Editing a minibinder against pyruvate synthase subunit PorC

The binder covers a surface of pyruvate synthase subunit PorC where glycine-rich and hydrophobic loops lie beside helices bearing lysines and arginines. No binding has been measured; all structures and outcomes here are computed predictions.

Target sequence: MKEIRIHGRGGQGAVTAADIIAIAAFYDGKYCQSFPFFGTERRGAPVTAFARIDDKPIRVRCQIYEPDYVIVQDPTLLDVIDVAKGLKKEGMVIVNTEKSPEELKLETKARIKTINATKIALECLGVPIVNTSMVGAFSAATKEISLESLKKAIKKRFSEKLAEKNIKAVETAYNIMEAQL

Starting binder sequence: GMEKLEEILREIYREEKGREPKREDFASMNPDYFLLFLKENGLDASNLTEEELRELARKFIKEYVK

The binder has 66 residues and four helices. Helix 1 meets target R43, helix 2 reaches target V15, D19, R157 and F158, and helix 3 lies across target V127, I129, L162 and K165. Helix 4 and the tail follow target K155 to L162. Every edit is to the binder, and each variant is made from and compared with the baseline, the best design so far.

1. If N30M, D32E and L53K go ahead, the starting design is predicted to be outperformed as a binder. Loop residue 30 trades a hydrogen bond to the backbone of target G11 for methionine packing against target Q12 and I129. In helix 3, the longer E32 keeps its contact with target V127 and I129 and adds a salt bridge to target R43, which binder E3 now also touches. Position 53 stays off the interface. The new packing and charge pairing plausibly help, though neither is isolated. All three edits enter the baseline.

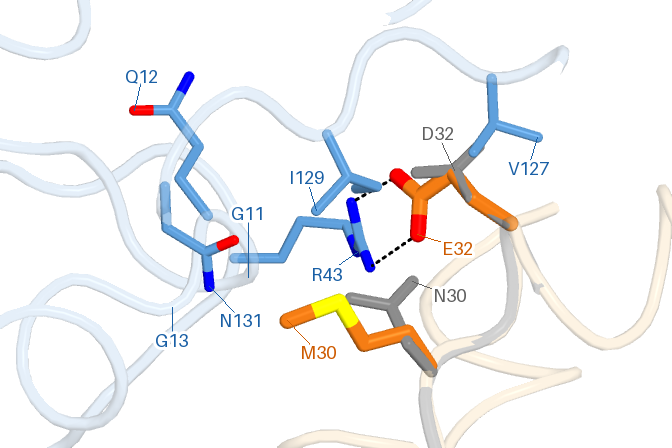
D32E and N30M near target G11, Q12, R43, V127 and I129, with old side chains gray, new ones orange and target residues blue. Dashes in these pictures mark polar contacts in a single prediction; the discussion ignores those that don't recur across predictions.

2. It seems that E3D, E6L and Y33W, when placed in the baseline, are very unfavorable to predicted binding. In helix 1, D3 still touches target R43, but leucine cannot keep the salt bridge that E6 makes there. In helix 3, W33 retains the hydrophobic contacts and reaches target L125, yet loses the tyrosine's hydrogen bond to target N166. Either lost polar interaction could matter. The baseline stands.

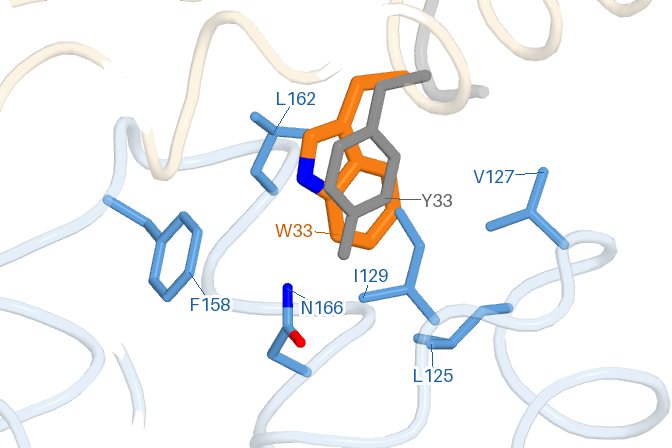
Y33W with target L125, V127, I129, F158, L162 and N166.

3. Variant E6S, M30A, E63Q gives a large loss in predicted affinity and is dropped. The model cannot place it reliably, so its contacts are unknown. In the baseline, E6 pairs with target R43, M30 rests against target Q12 and I129, and E63 in helix 4 pairs with target K161. Removing both charges and most of the methionine side chain probably leaves too little to hold the complex together.

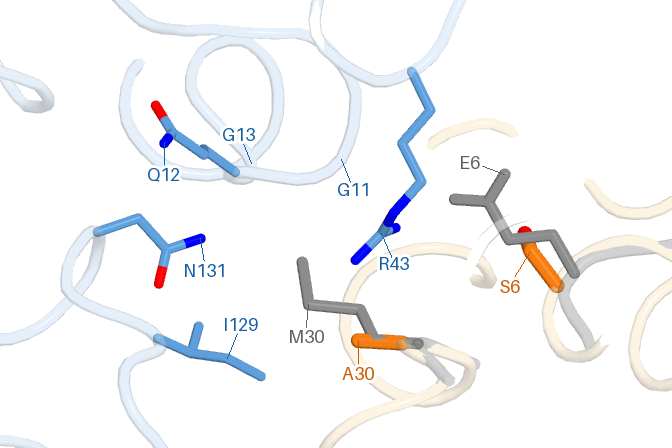
M30A and E6S with target Q12, R43 and I129.

4. With M2E, P21I and R23F in place, modelled binding is much weaker than for the baseline. E2 gains a salt bridge to target R43, and loop position 21 remains out of contact. In helix 2, F23 gives up the arginine's contact with target V15 and its salt bridge to target D19, lying against target R157 instead. The binder shifts: its D25 meets target G13 to V15, while its E24 and A27 leave target R157. R23 may therefore help position helix 2. Nothing is kept.

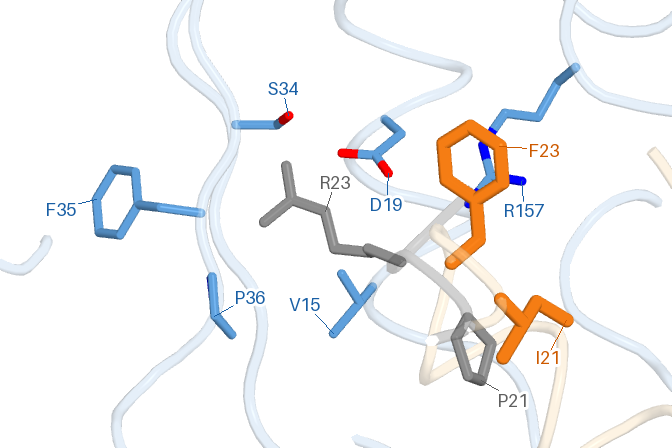
R23F and P21I with target V15, D19 and R157.

5. If E6D, R23Q and E24M go ahead, the baseline is expected to remain by far the better binder, so it is retained. The shorter D6 no longer reaches target R43. Q23 still touches target V15 but has no charge to pair with target D19. M24 lies against target D19 and R157, while binder A27 loses touch with R157. The added methionine contact apparently cannot offset the broken salt bridges.

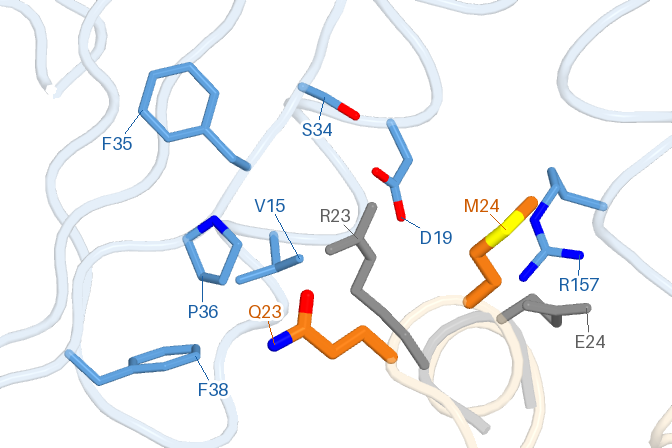
R23Q and E24M with target V15, D19 and R157.

6. It seems that E6S, Y33I and K66Y together sharply reduce predicted binding. No dependable bound arrangement emerges, and the edits are discarded. They remove the salt bridge to target R43 and the aromatic ring that spans target V127, I129 and L162. They also replace the terminal lysine, which hydrogen-bonds to the target backbone at K155 and K156. The share of each edit is unknown.

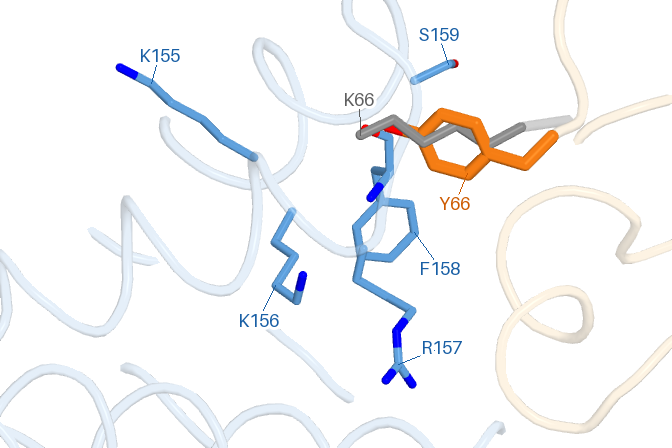
K66Y beside target K155 to S159, with the variant laid onto the earlier design's pose.

7. Variant E24N, A27V, Y33R brings a steep fall in predicted affinity and is set aside. Its placement on the target is uncertain. In the baseline, E24 touches target R157, and A27 sits against target T16, R157 and F158. Valine may crowd that spot, while arginine at 33 would bring charge into a largely hydrophobic patch.

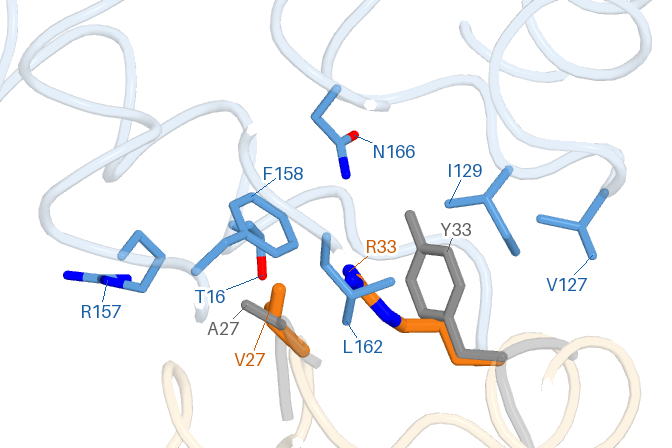
Y33R and A27V among target T16, V127, I129, R157, F158 and L162, with the variant laid onto the earlier design's pose.

8. With E24K, E40D and Y64R in place, computed binding is weaker than for the baseline. K24 still touches target R157, now with the same charge. In helix 3, D40 falls short of the salt bridge to target K165, and binder L36 loses target V127. In helix 4, R64 keeps the backbone hydrogen bond to target S159 but replaces the tyrosine's packing against target K161 and L162 with a positive charge close to K161. Repulsion is a likely contributor. The baseline is unchanged.

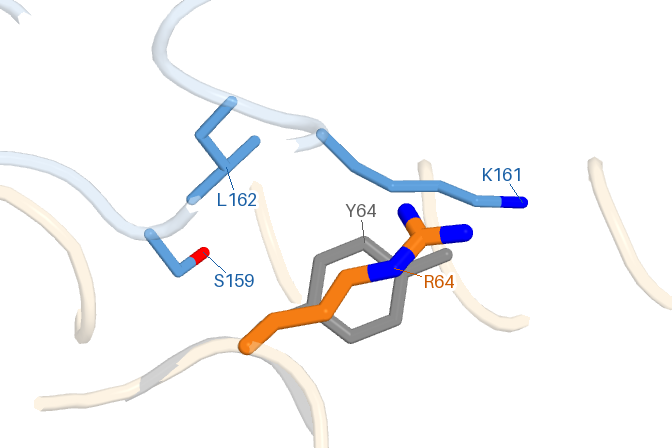
Y64R with target S159, K161 and L162.

9. If K17R goes ahead, the baseline is predicted to be surpassed as a binder. Neither lysine nor arginine at this helix 1 position makes lasting contact with the target, so the contacts do not explain the gain. An effect on the binder's own fold is possible. K17R is carried forward.

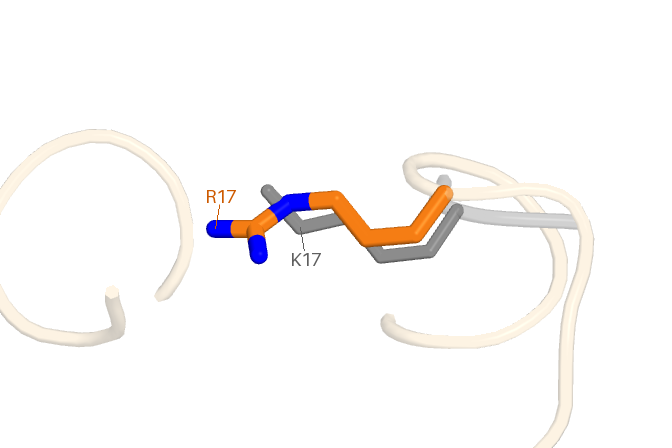
K17R, with no target residue close enough to be drawn.

10. It seems that P31E, on its own, is strongly unfavorable to predicted binding. P31 only grazes target R43, and although glutamate might be expected to pair with that arginine, the variant has no trustworthy docked position. Proline's rigid ring may instead be needed to shape the start of helix 3. P31 stays.

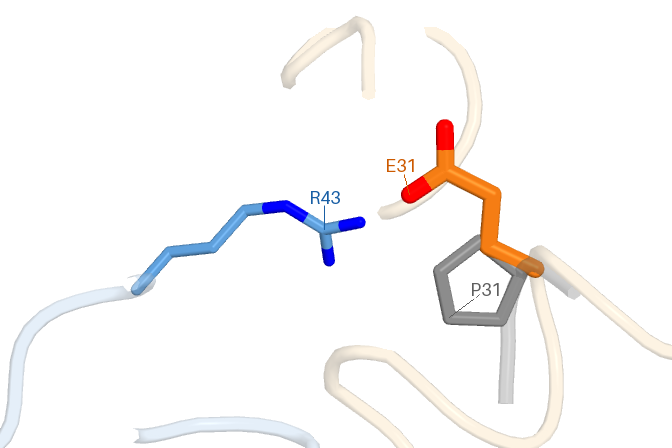
P31E beside target R43.

11. Variant K4E, N47K, E55A leaves predicted affinity about level with the baseline. These positions, in helix 1, a loop and helix 4, are clear of the target before and after, which may be why their combined changes in charge are tolerated. The edits are not adopted.

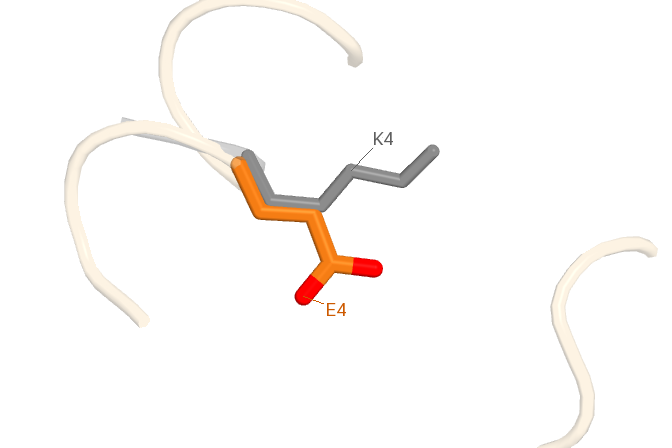
K4E, with no target residue near enough to appear.

12. With E24Q, E32Q and E40H in place, modelled binding is far weaker than for the baseline. Q24 still touches target R157. Q32 keeps target V127 and I129 but loses the salt bridge to target R43, and H40 merely brushes target K165, the glutamate's former partner. Binder Y33 gains contact with target F158. Much of the packing survives, which points to the missing negative charges as the cause. The baseline holds.

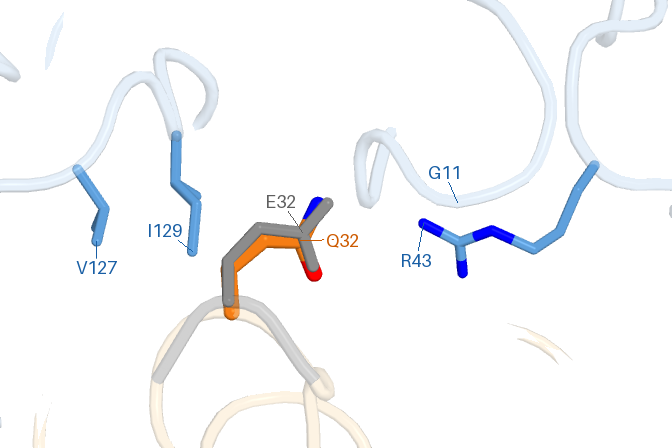
E32Q with target G11, R43, V127 and I129.

13. If E20P, F26M and M29L go ahead, the resulting design is expected to bind better than the baseline. Position 26 is in helix 2, and 20 and 29 are in the flanking loops. None has a stable target contact before or after, so the interface offers no explanation. Proline might stiffen its loop, and the hydrophobic swaps might help seat helix 2. All three join the baseline.

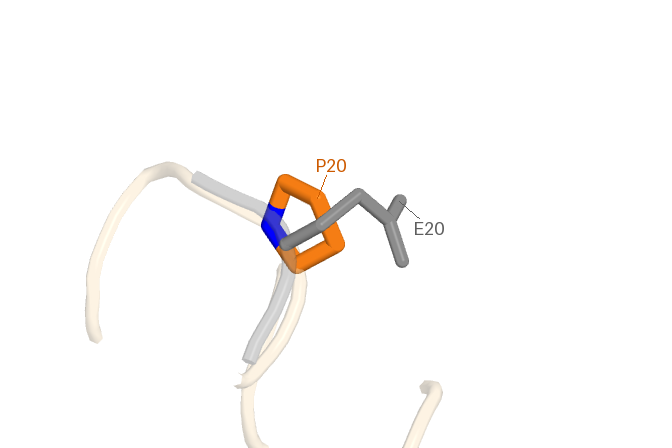
E20P, with no target residue within drawing range.

14. It seems that A27E, placed alone in the baseline, greatly weakens predicted binding. The glutamate forms hydrogen bonds to target T16 and N131 and still touches target F158, but loses the alanine's contact with target R157. The new bonds probably cannot repay the cost of fitting a larger, charged group into a close-packed site. With the earlier variant containing A27V, this suggests a preference for a small side chain. A27 remains.

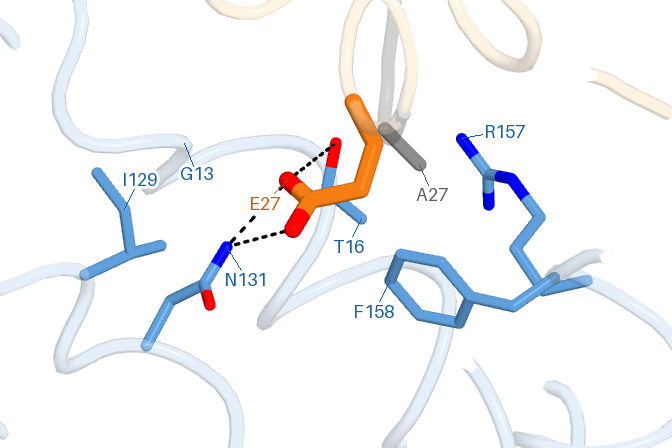
A27E with target T16, N131, R157 and F158.

15. Variant E6D, R10K, M30E shows a loss in predicted affinity and is not kept. D6 again fails to reach target R43, and position 10 in helix 1 stays out of contact. E30 forms its own salt bridge to target R43 but gives up the methionine's packing against target Q12 and I129. The replacement bridge appears insufficient to cover those losses.

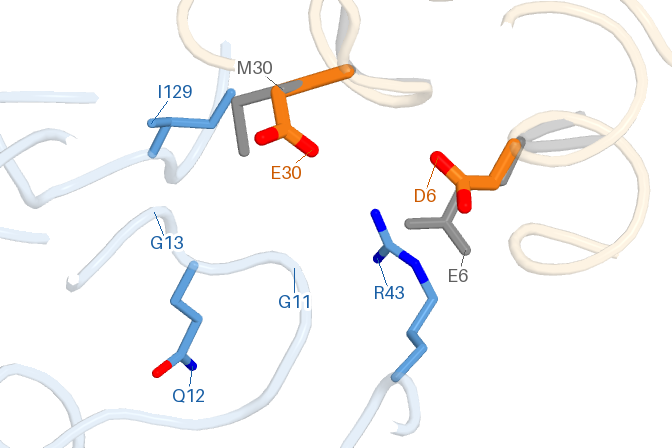
M30E and E6D with target Q12, R43 and I129.

16. With M2W, P31Y and E32W in place, computed binding is weaker than for the baseline. W2 lies against target R43 as methionine does, and Y31, like proline, hardly meets it. W32 spreads over target V127, P128 and I129 but cannot form the salt bridge to target R43, while binder Y33 picks up target F158. The lost charge or the lost proline may outweigh the extra packing. The edits are left behind.

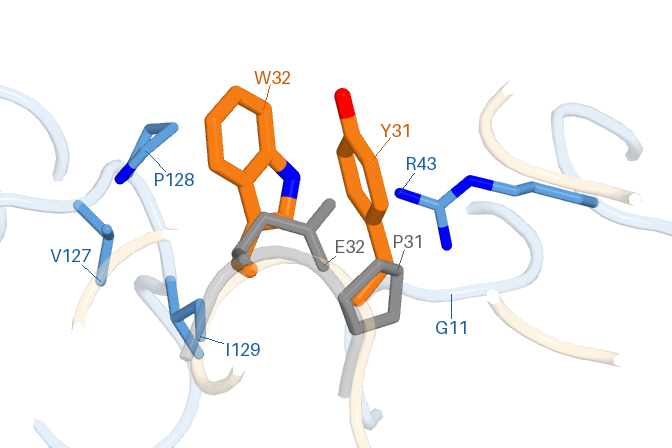
E32W and P31Y with target R43, V127, P128 and I129.

17. If E24Q, Y33H and E63N go ahead, the baseline is predicted to stay well in front. Q24 keeps touching target R157. The smaller H33 contacts target I129, F158 and L162 but loses target V127 and the hydrogen bond to target N166. N63 reduces the salt bridge with target K161 to a glancing contact. Binder K66 gains a hydrogen bond to the backbone of target F158, apparently too little to compensate. Nothing is carried forward.

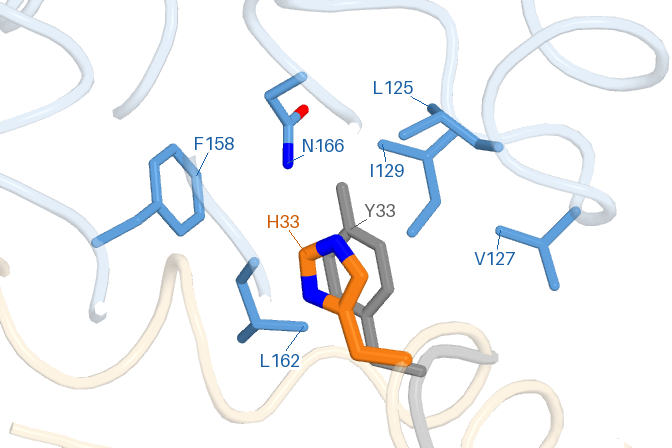
Y33H with target V127, I129, F158, L162 and N166.

18. It seems that E3Q, when placed in the baseline, makes little difference to predicted binding. The contact of this helix 1 residue with target R43 becomes marginal. E3 forms no salt bridge there, which may explain why its charge is dispensable. The baseline is retained.

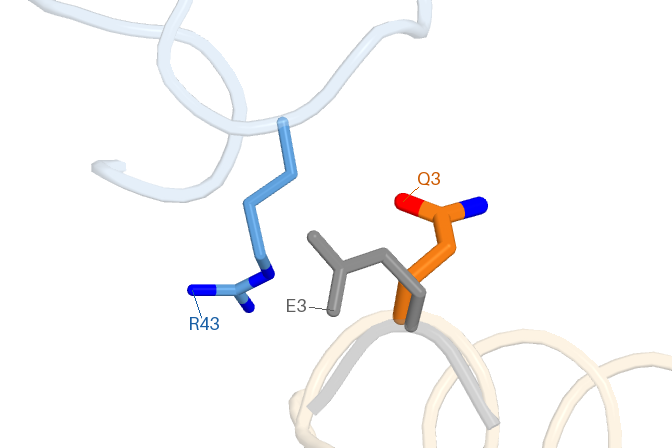
E3Q beside target R43.

The best design overall is the baseline from variant 13, carrying K17R, E20P, F26M, M29L, N30M, D32E and L53K. Its interface is modelled with confidence, and it is predicted to bind far better than the starting design.

Final binder sequence: GMEKLEEILREIYREERGRPPKREDMASLMPEYFLLFLKENGLDASNLTEEEKRELARKFIKEYVK

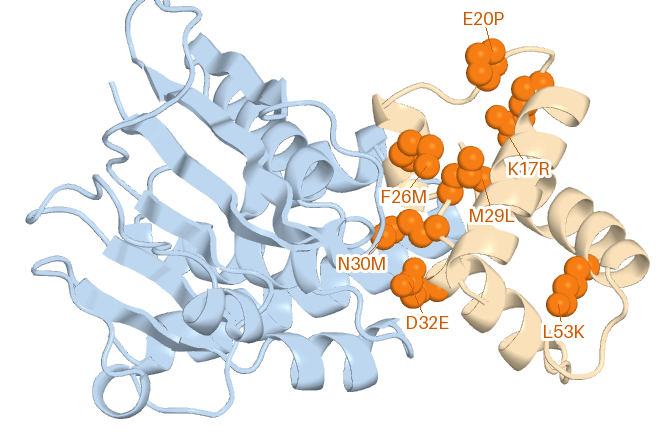
The whole final complex, with the target pale blue, the binder pale orange and side chains that differ from the start as orange spheres.

The predictions favor a binder with hydrophobic packing surrounded by matched charges. Binder M30, Y33, L36 and Y64 cover target I129, V127 and L162 between them, with the Y33 hydroxyl bonding to target N166. Glutamates at binder 6 and 32 pair with target R43, at 40 with target K165 and at 63 with target K161, while E24 lies beside target R157. Length appears to count, since aspartate at 6, 32 or 40 makes no such bridge. Binder R23 answers the acidic target D19, and K66 holds the target backbone at K155 and K156. Most of these preferences are inferred from combined edits.

Single edits give the clearest evidence: the predictions favor alanine over glutamate at binder 27, proline over glutamate at 31, and arginine over lysine at 17, away from the interface. They weigh against shortening or neutralizing the bridging glutamates, replacing Y33, putting positive charge beside target R157 or K161, and trading a salt bridge for extra bulk.